# A nanobody against a Paenibacillus acyl carrier protein

This site on the Paenibacillus acyl carrier protein posed two chemical problems at once. Its helical surface carried greasy side chains, while its edge and a neighbouring loop were rich in carboxylates. Covering the first sheds water favourably, but covering the second is costly unless the binder supplies polar partners.

Target sequence: MQISRLEQLQQLMVDKLKLQDVPELSPTMHLHDDLGIDSVMLLQLIVHIEEDLSLIVPEDELDPSIFVTVQSLIEFMNTLEPRTVHVSNS

Starting nanobody: QVQLVESGGGLVQAGGSLRLSCAASGITLSYYANAWYRQDPGKQRALVARISRYGELTYDDSVKGRFTISRDNAKNTVHLQMNSLKPEDTAVYYCNASAPPVGLNYWGQGTQVTVSS

Co-folded model of the target and the binder:
């Protein structure tokens, strides 16, 4: 069963950011002002988006507007390419 | 809060070795790209060695085969093993941790490496 980006993001925030009272996310929520997510926590979230969702996040500096709301983050996530799973039989 | 503290610098004769260490507090180094830079008087800092979050290594051509960057996730440290040192390796060496996607960038205070002939 495939879950939505919103559900995926909520699950990452609960499981990886150690936020005790993560509400049911809505697109208009602000990451910093409503959810208390600072830059260090954003980095943790980015790492897990890459690892747990198998997406490629650019290593270069990103537009800060990406990290304003739940919706802007989801729109960014929808632009990311899947990471190719490399299987080595050497 | 966030601190990067370099150690292991000093005076060494040409052909010798040093091991630089950078201990981090307040951050998890493996979430960052980690690097060693050097700075000569009057010049900008120049990359010496870098290890990406994924473990990809980058070296300046002048140090390839002589220097090795490594990260110890359990100790939250990054190291630079400097072998076959030359007088031209003399510089202040800085530890760096950066995460460009979220605009984070941290520097240590630097450690002096001096290689005498």
């Amino acid at each position: 069963m495939q879950i939505s980006r919103l559900e995926q993001l909520q699950q990452l925030m609960v499981d990886k950011l150690k936020l005790q009272d993560v509400p049911e996310l809505s697109p208009t929520m602000h990451l910093h002002d409503d959810l208390g997510i600072d830059s260090v926590m954003l980095l943790q979230l980015i790492v897990h988006i890459e690892e747990d969702l198998s997406l490629i996040v650019p290593e270069d500096e990103l537009d800060p507007s990406i990290f304003v709301t739940v919706q802007s983050l989801i729109e960014f996530m929808n632009t990311l390419e899947p990471r190719t799973v490399h299987v080595s039989n050497s | 809060q966030v601190q990067l503290v370099e150690s292991g610098g000093g005076l060494v004769q040409a052909g010798g070795s040093l091991r630089l260490s950078c201990a981090a507090s307040g951050i998890t180094l493996s979430y960052y790209a980690n690097a060693w830079y050097r700075q000569d008087p009057g010049k900008q800092r120049a990359l010496v060695a870098r290890i990406s979050r994924y473990g990809e290594l980058t070296y300046d051509d002048s140090v390839k085969g002589r220097f090795t960057i490594s990260r110890d996730n359990a100790k939250n440290t990054v190291h630079l093993q400097m072998n076959s040192l030359k007088p031209e390796d003399t510089a202040v060496y800085y530890c760096n941790a950066s995460a460009p996607p979220v605009g984070l960038n941290y520097w240590g205070q630097g450690t002096q490496v001096t290689v005498s002939s």

All structures and binding outcomes here were computed, and none was measured. Residues were numbered sequentially along each chain, without an antibody numbering scheme. Every mutation was in the nanobody, and each mutant was built on the running best.

## The helix face and its acidic edge

The first mutant was Y31D+Y54R. In CDR1, Y31 had lain against target L43, Q44 and V47, while Y54 in CDR2 had hydrogen-bonded to target E50. In terms of predicted binding, the pair was an improvement over the starting design, and it became the running best. D31 touched only V47, but R54 formed salt bridges with E50 and E59 and hydrogen-bonded to the backbone of target V57. A long cation spanning both carboxylates plausibly explained the gain, though the mutations were not separated.

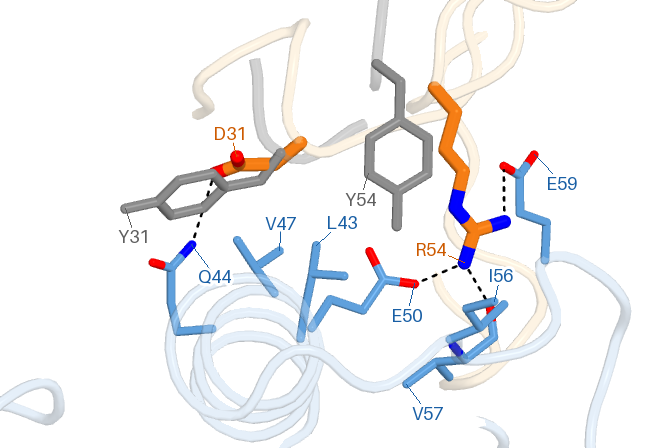
Y31D+Y54R near target L43, V47, E50 and E59, with old side chains in gray, new ones in orange and target residues in blue. These views use one predicted model apiece and draw its polar contacts as dashes; some don't hold up in repeat predictions, and the text doesn't count them.

S52M+R54Y replaced the nanobody's S52, which hydrogen-bonded to target E59, and the bridging arginine. Under this variant, interaction with the target was predicted to be strongly disfavoured. No reliable pose emerged. Tyrosine had been workable at 54 in the starting design, so losing the serine hydroxyl as well may have mattered.

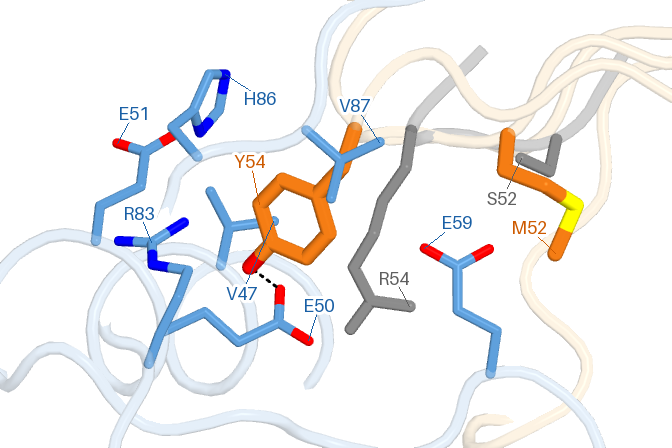
S52M+R54Y with target V47, E50, E51 and E59.

D31Q+Y32F changed the CDR1 residues resting on target V47 and L43, respectively. The computed effect on binding was about neutral, and the pair was not kept. Q31 reached L43 and Q44 as well as V47, and F32 stayed on L43, so broader contact brought no evident benefit.

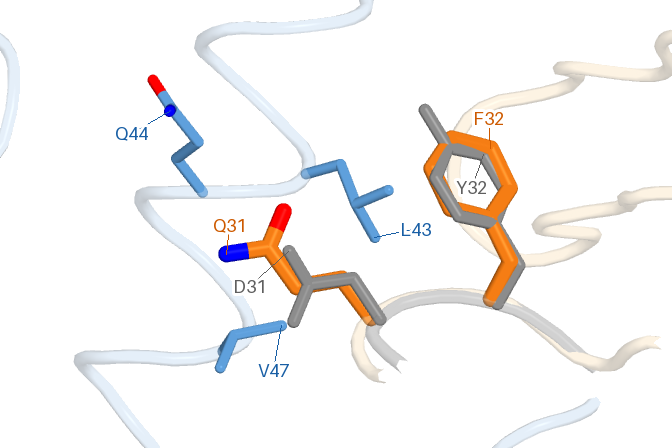
D31Q+Y32F beside target L43, Q44 and V47.

R54S+L104Y altered the bridge to target E50 and E59 along with a CDR3 leucine lying on target S39, V40 and L43. For modelled binding, this was a large step backward from the running best. The complex could not be placed with confidence. Serine was probably too short to span the acids, and tyrosine may have crowded the helix.

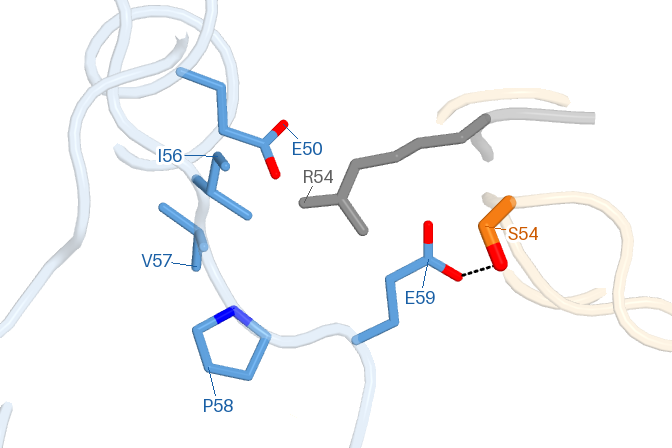
R54S near target E50, V57 and E59.

D31A+R54L took away the aspartate on target V47 and the arginine between E50 and E59. Interaction with the target was expected to be heavily disfavoured, and the binding mode became uncertain. Leucine had no charge or hydrogen-bond donor to offer the carboxylates, a likely contributor.

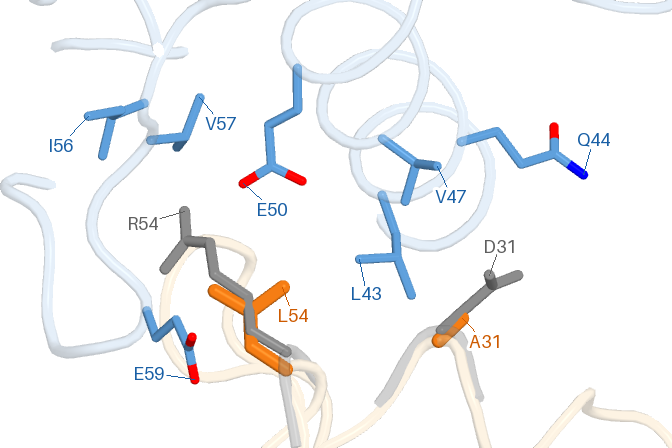
D31A+R54L with target L43, V47, E50 and E59.

R53K+V102T involved two different surfaces. R53 had touched target V47 and paired with E50, while V102 had nestled among target L42, L43 and F67. The predicted effect was strongly negative, with no dependable pose. Both changes looked conservative, but lysine offers fewer hydrogen bonds than arginine, and threonine brings a hydroxyl to a greasy patch. Either could have been responsible.

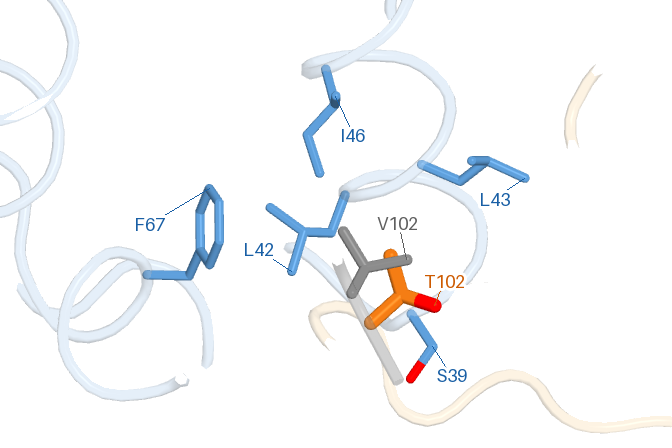
V102T among target L42, L43, I46 and F67.

D31W+R54I again replaced the contact with target V47 and the bridge across E50 and E59. In terms of computed binding, it was a step backward. W31 lay on Q44 and V47, I54 only grazed E59, and the nanobody's R53 lost contact with V47. The added hydrophobic bulk apparently could not make up for the missing salt bridges.

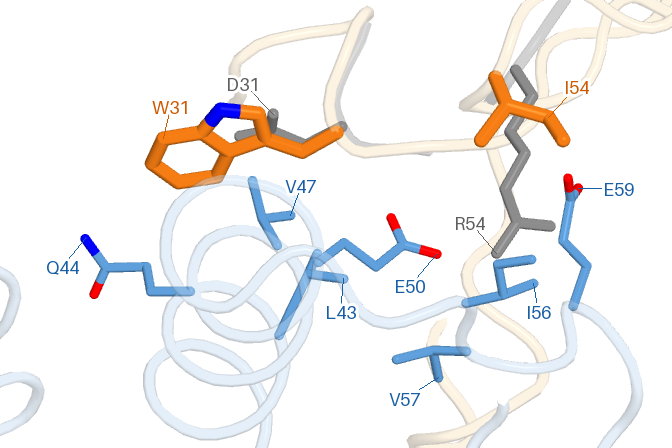
D31W+R54I near target Q44, V47, E50 and E59.

## CDR1 and its CDR3 neighbours

Y32F+S98E changed the tyrosine on target L43 and a CDR3 serine with no persistent target contact. Under this variant, interaction was predicted to be favoured, and both mutations were carried forward. F32 remained on L43, E98 found no steady partner on the target, and the nanobody's I27 now touched target V40. Y32F had brought no gain alongside D31Q, so E98 may have helped by shaping the loops, but the contacts left the cause unclear.

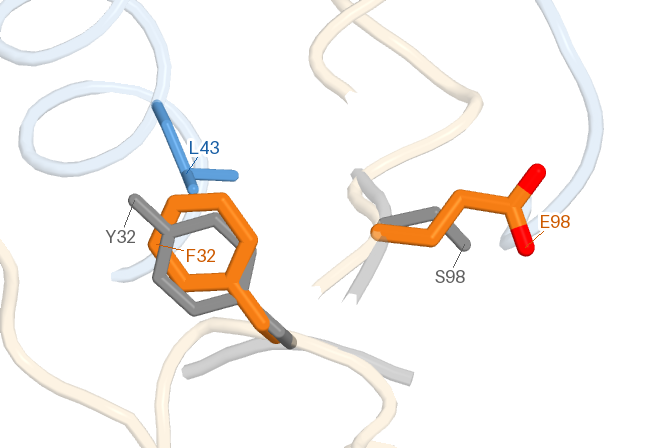
Y32F+S98E with target L43.

D31R+F32Y replaced the aspartate, by then touching target L43 and V47, and the phenylalanine on L43. The modelled effect on binding was sharply negative. R31 touched only V47, Y32 kept L43, and I27 came away from target V40. CDR1 may have shifted, with the new cation finding no acid to pair with.

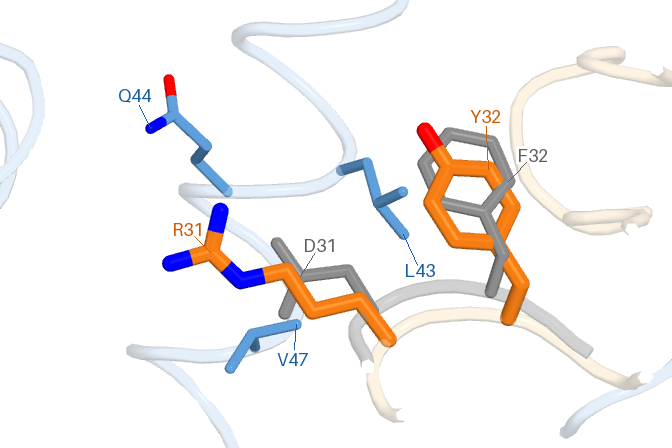
D31R+F32Y beside target L43, Q44 and V47.

D31E+L104M altered the residue on target L43 and V47 and the leucine on target S39 and V40. Predicted binding fell far below that of the running best. E31 kept the aspartate's contacts and M104 added L43, although I27 again lost V40. These modest differences did little to explain so large a drop.

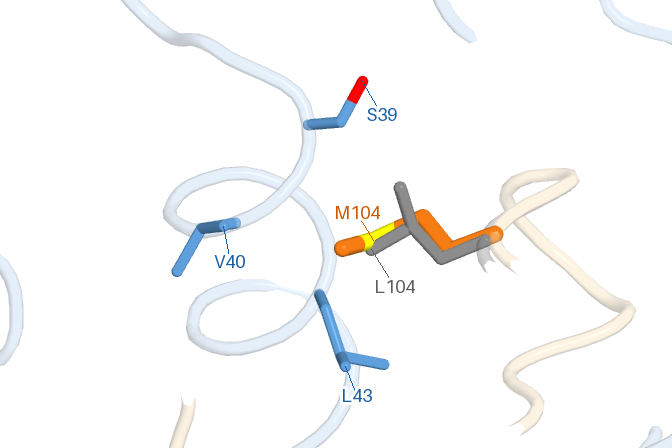
L104M near target S39, V40 and L43.

D31S+P100D changed the same CDR1 contact and a CDR3 proline resting on target D60 and E61. Interaction was computed to be strongly disfavoured, and no convincing complex formed in the model. An aspartate facing those acids would probably have been repelled, though the serine's share was unknown.

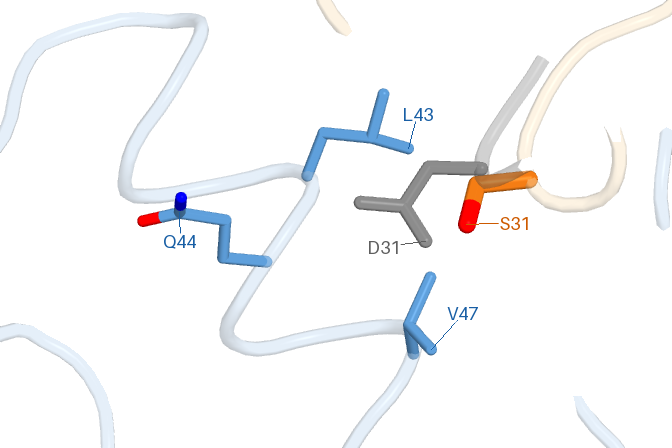
D31S with target L43, Q44 and V47.

## CDR3 between the acidic loop and the hydrophobic patch

P100R+L104N replaced the proline on target D60 and E61 and the leucine on target S39 and V40. The expected effect on binding was strongly negative, and the pose was unresolved. Asparagine may have covered V40 poorly, or removing proline may have loosened the loop.

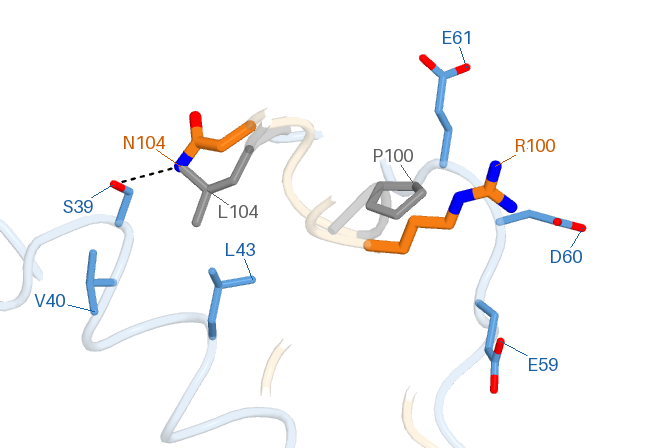
P100R+L104N with target S39, V40, D60 and E61.

R54H+V102Y changed the bridge to target E50 and E59 and the valine against target L42, L43 and F67. In terms of predicted binding, the mutant was a step backward. H54 hydrogen-bonded to both acids but made no salt bridges. Y102 kept the valine's partners, added target I46 and made a backbone hydrogen bond with S39. Other contacts rearranged, with the nanobody's P100 leaving D60 and P101 leaving E59. Weaker charge pairing or a displaced CDR3 could have outweighed the additions.

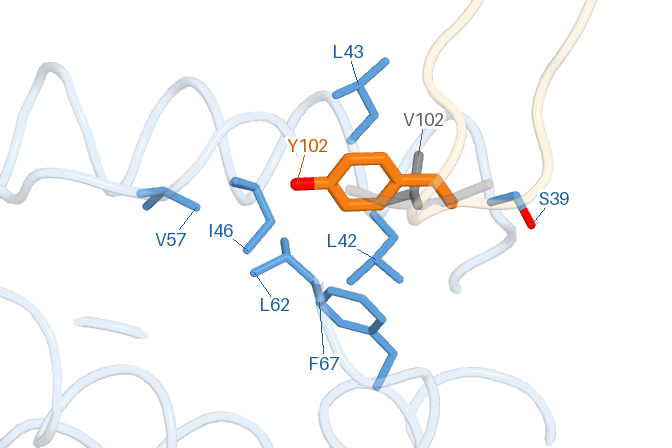
V102Y among target S39, L42, L43, I46 and F67.

P100R+G103S replaced the proline on target D60 and E61 and a glycine with no lasting target contact. Under this variant, modelled interaction was favoured, and it became the running best. R100 kept both contacts and formed a salt bridge with D60, while S103 hydrogen-bonded to E61. Giving both acids polar partners probably helped. The result also pointed to L104N as the likelier culprit in P100R+L104N.

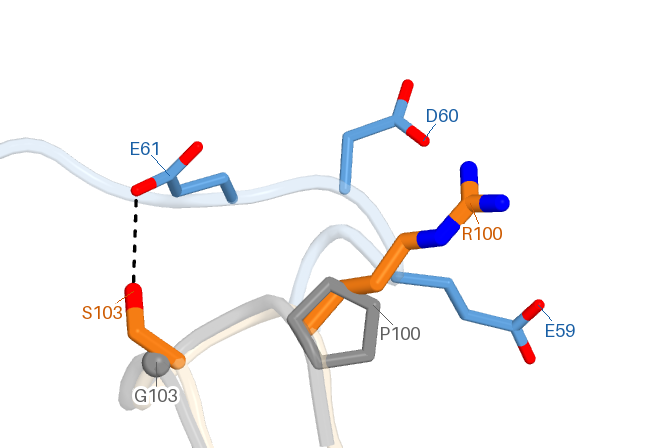
P100R+G103S beside target E59, D60 and E61.

P101K+L104M changed a proline lying on target E59 and L62 and the leucine on target S39 and V40. The computed effect was severely negative. K101 paired with E59, touched V57 and made a backbone hydrogen bond with L62, while M104 added L43. However, R54 lost its hydrogen bond to V57 and its packing on E59, and R100 lost its salt bridge to D60. Lysine may have disturbed established partnerships, although L104M had now featured in two large losses.

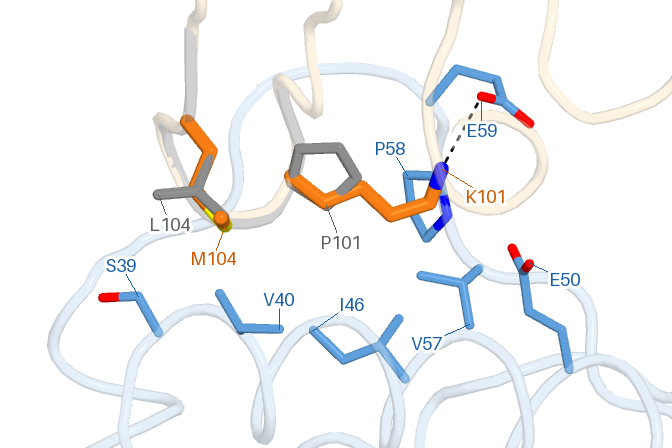
P101K+L104M with target S39, V40, V57 and E59.

G26S+L104R altered a CDR1 glycine that just brushed target V40 and the leucine on S39 and V40. For predicted binding, it was a major step backward, leaving no trustworthy pose. Arginine would have brought charge to an uncharged patch, and serine may have restricted the CDR1 backbone.

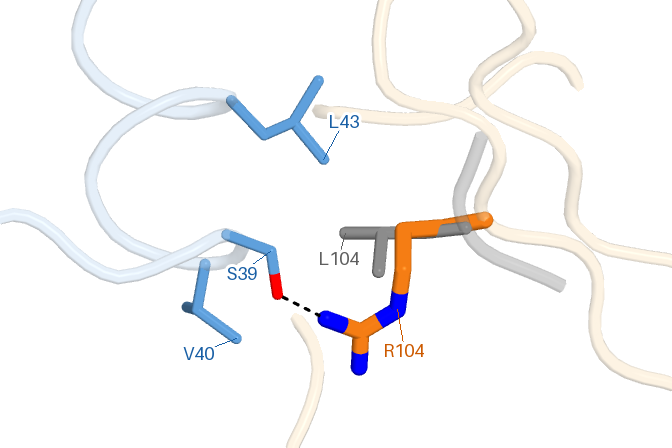
L104R near target S39, V40 and L43.

R54Y+P101I replaced the bridge across target E50 and E59 and the proline on E59 and L62. Interaction was predicted to be disfavoured. Y54 touched both acids and hydrogen-bonded to E50, without salt bridges. I101 gained target L43 and I46 but left L62, while R53 lost V47 and V102 lost F67. Lost charge pairing and a reseated CDR3 were both plausible causes.

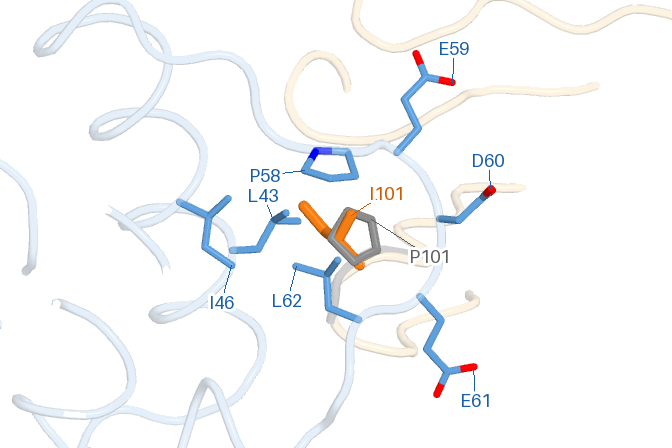
P101I with target L43, I46, E59 and L62.

## What the site favoured

The best design overall carried Y31D+Y32F+Y54R+S98E+P100R+G103S. Its predicted binding was far better than that of the starting nanobody, and its interface was modelled with confidence.

Final nanobody: QVQLVESGGGLVQAGGSLRLSCAASGITLSDFANAWYRQDPGKQRALVARISRRGELTYDDSVKGRFTISRDNAKNTVHLQMNSLKPEDTAVYYCNAEARPVSLNYWGQGTQVTVSS

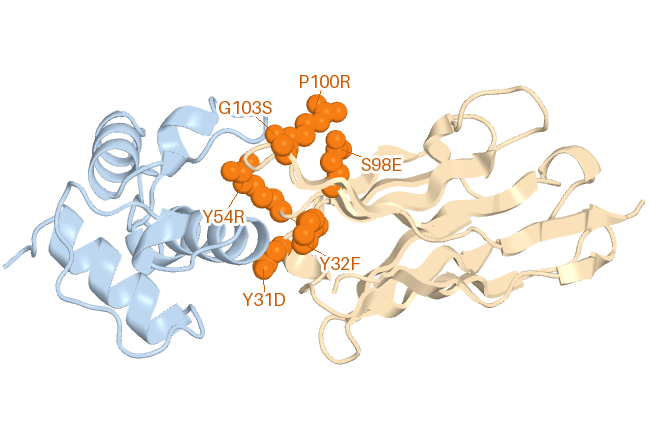
The final complex, with the target in pale blue, the nanobody in pale orange and the mutated side chains as orange spheres.

The predictions favoured well-placed cations and hydrogen-bond donors at the target's acids: R53 at E50 and E51, R54 across E50 and E59, R100 at D60 and S103 at E61. On the greasy surface they favoured nonpolar side chains, with F32 and A99 on target L43, V102 against L42, L43 and F67, I27 and L104 on V40, and P101 on L62. D31 and E98 accompanied gains, but their roles remained unclear.

Because mutations came in pairs, these preferences were inferences. Every mutant that replaced R54, P101, V102 or L104 was predicted to bind worse, even when it added contacts. The predictions therefore argued for keeping those residues and for avoiding an acid opposite target D60 and E61, polar groups on the hydrophobic patch, and extra charge or bulk that displaced existing contacts.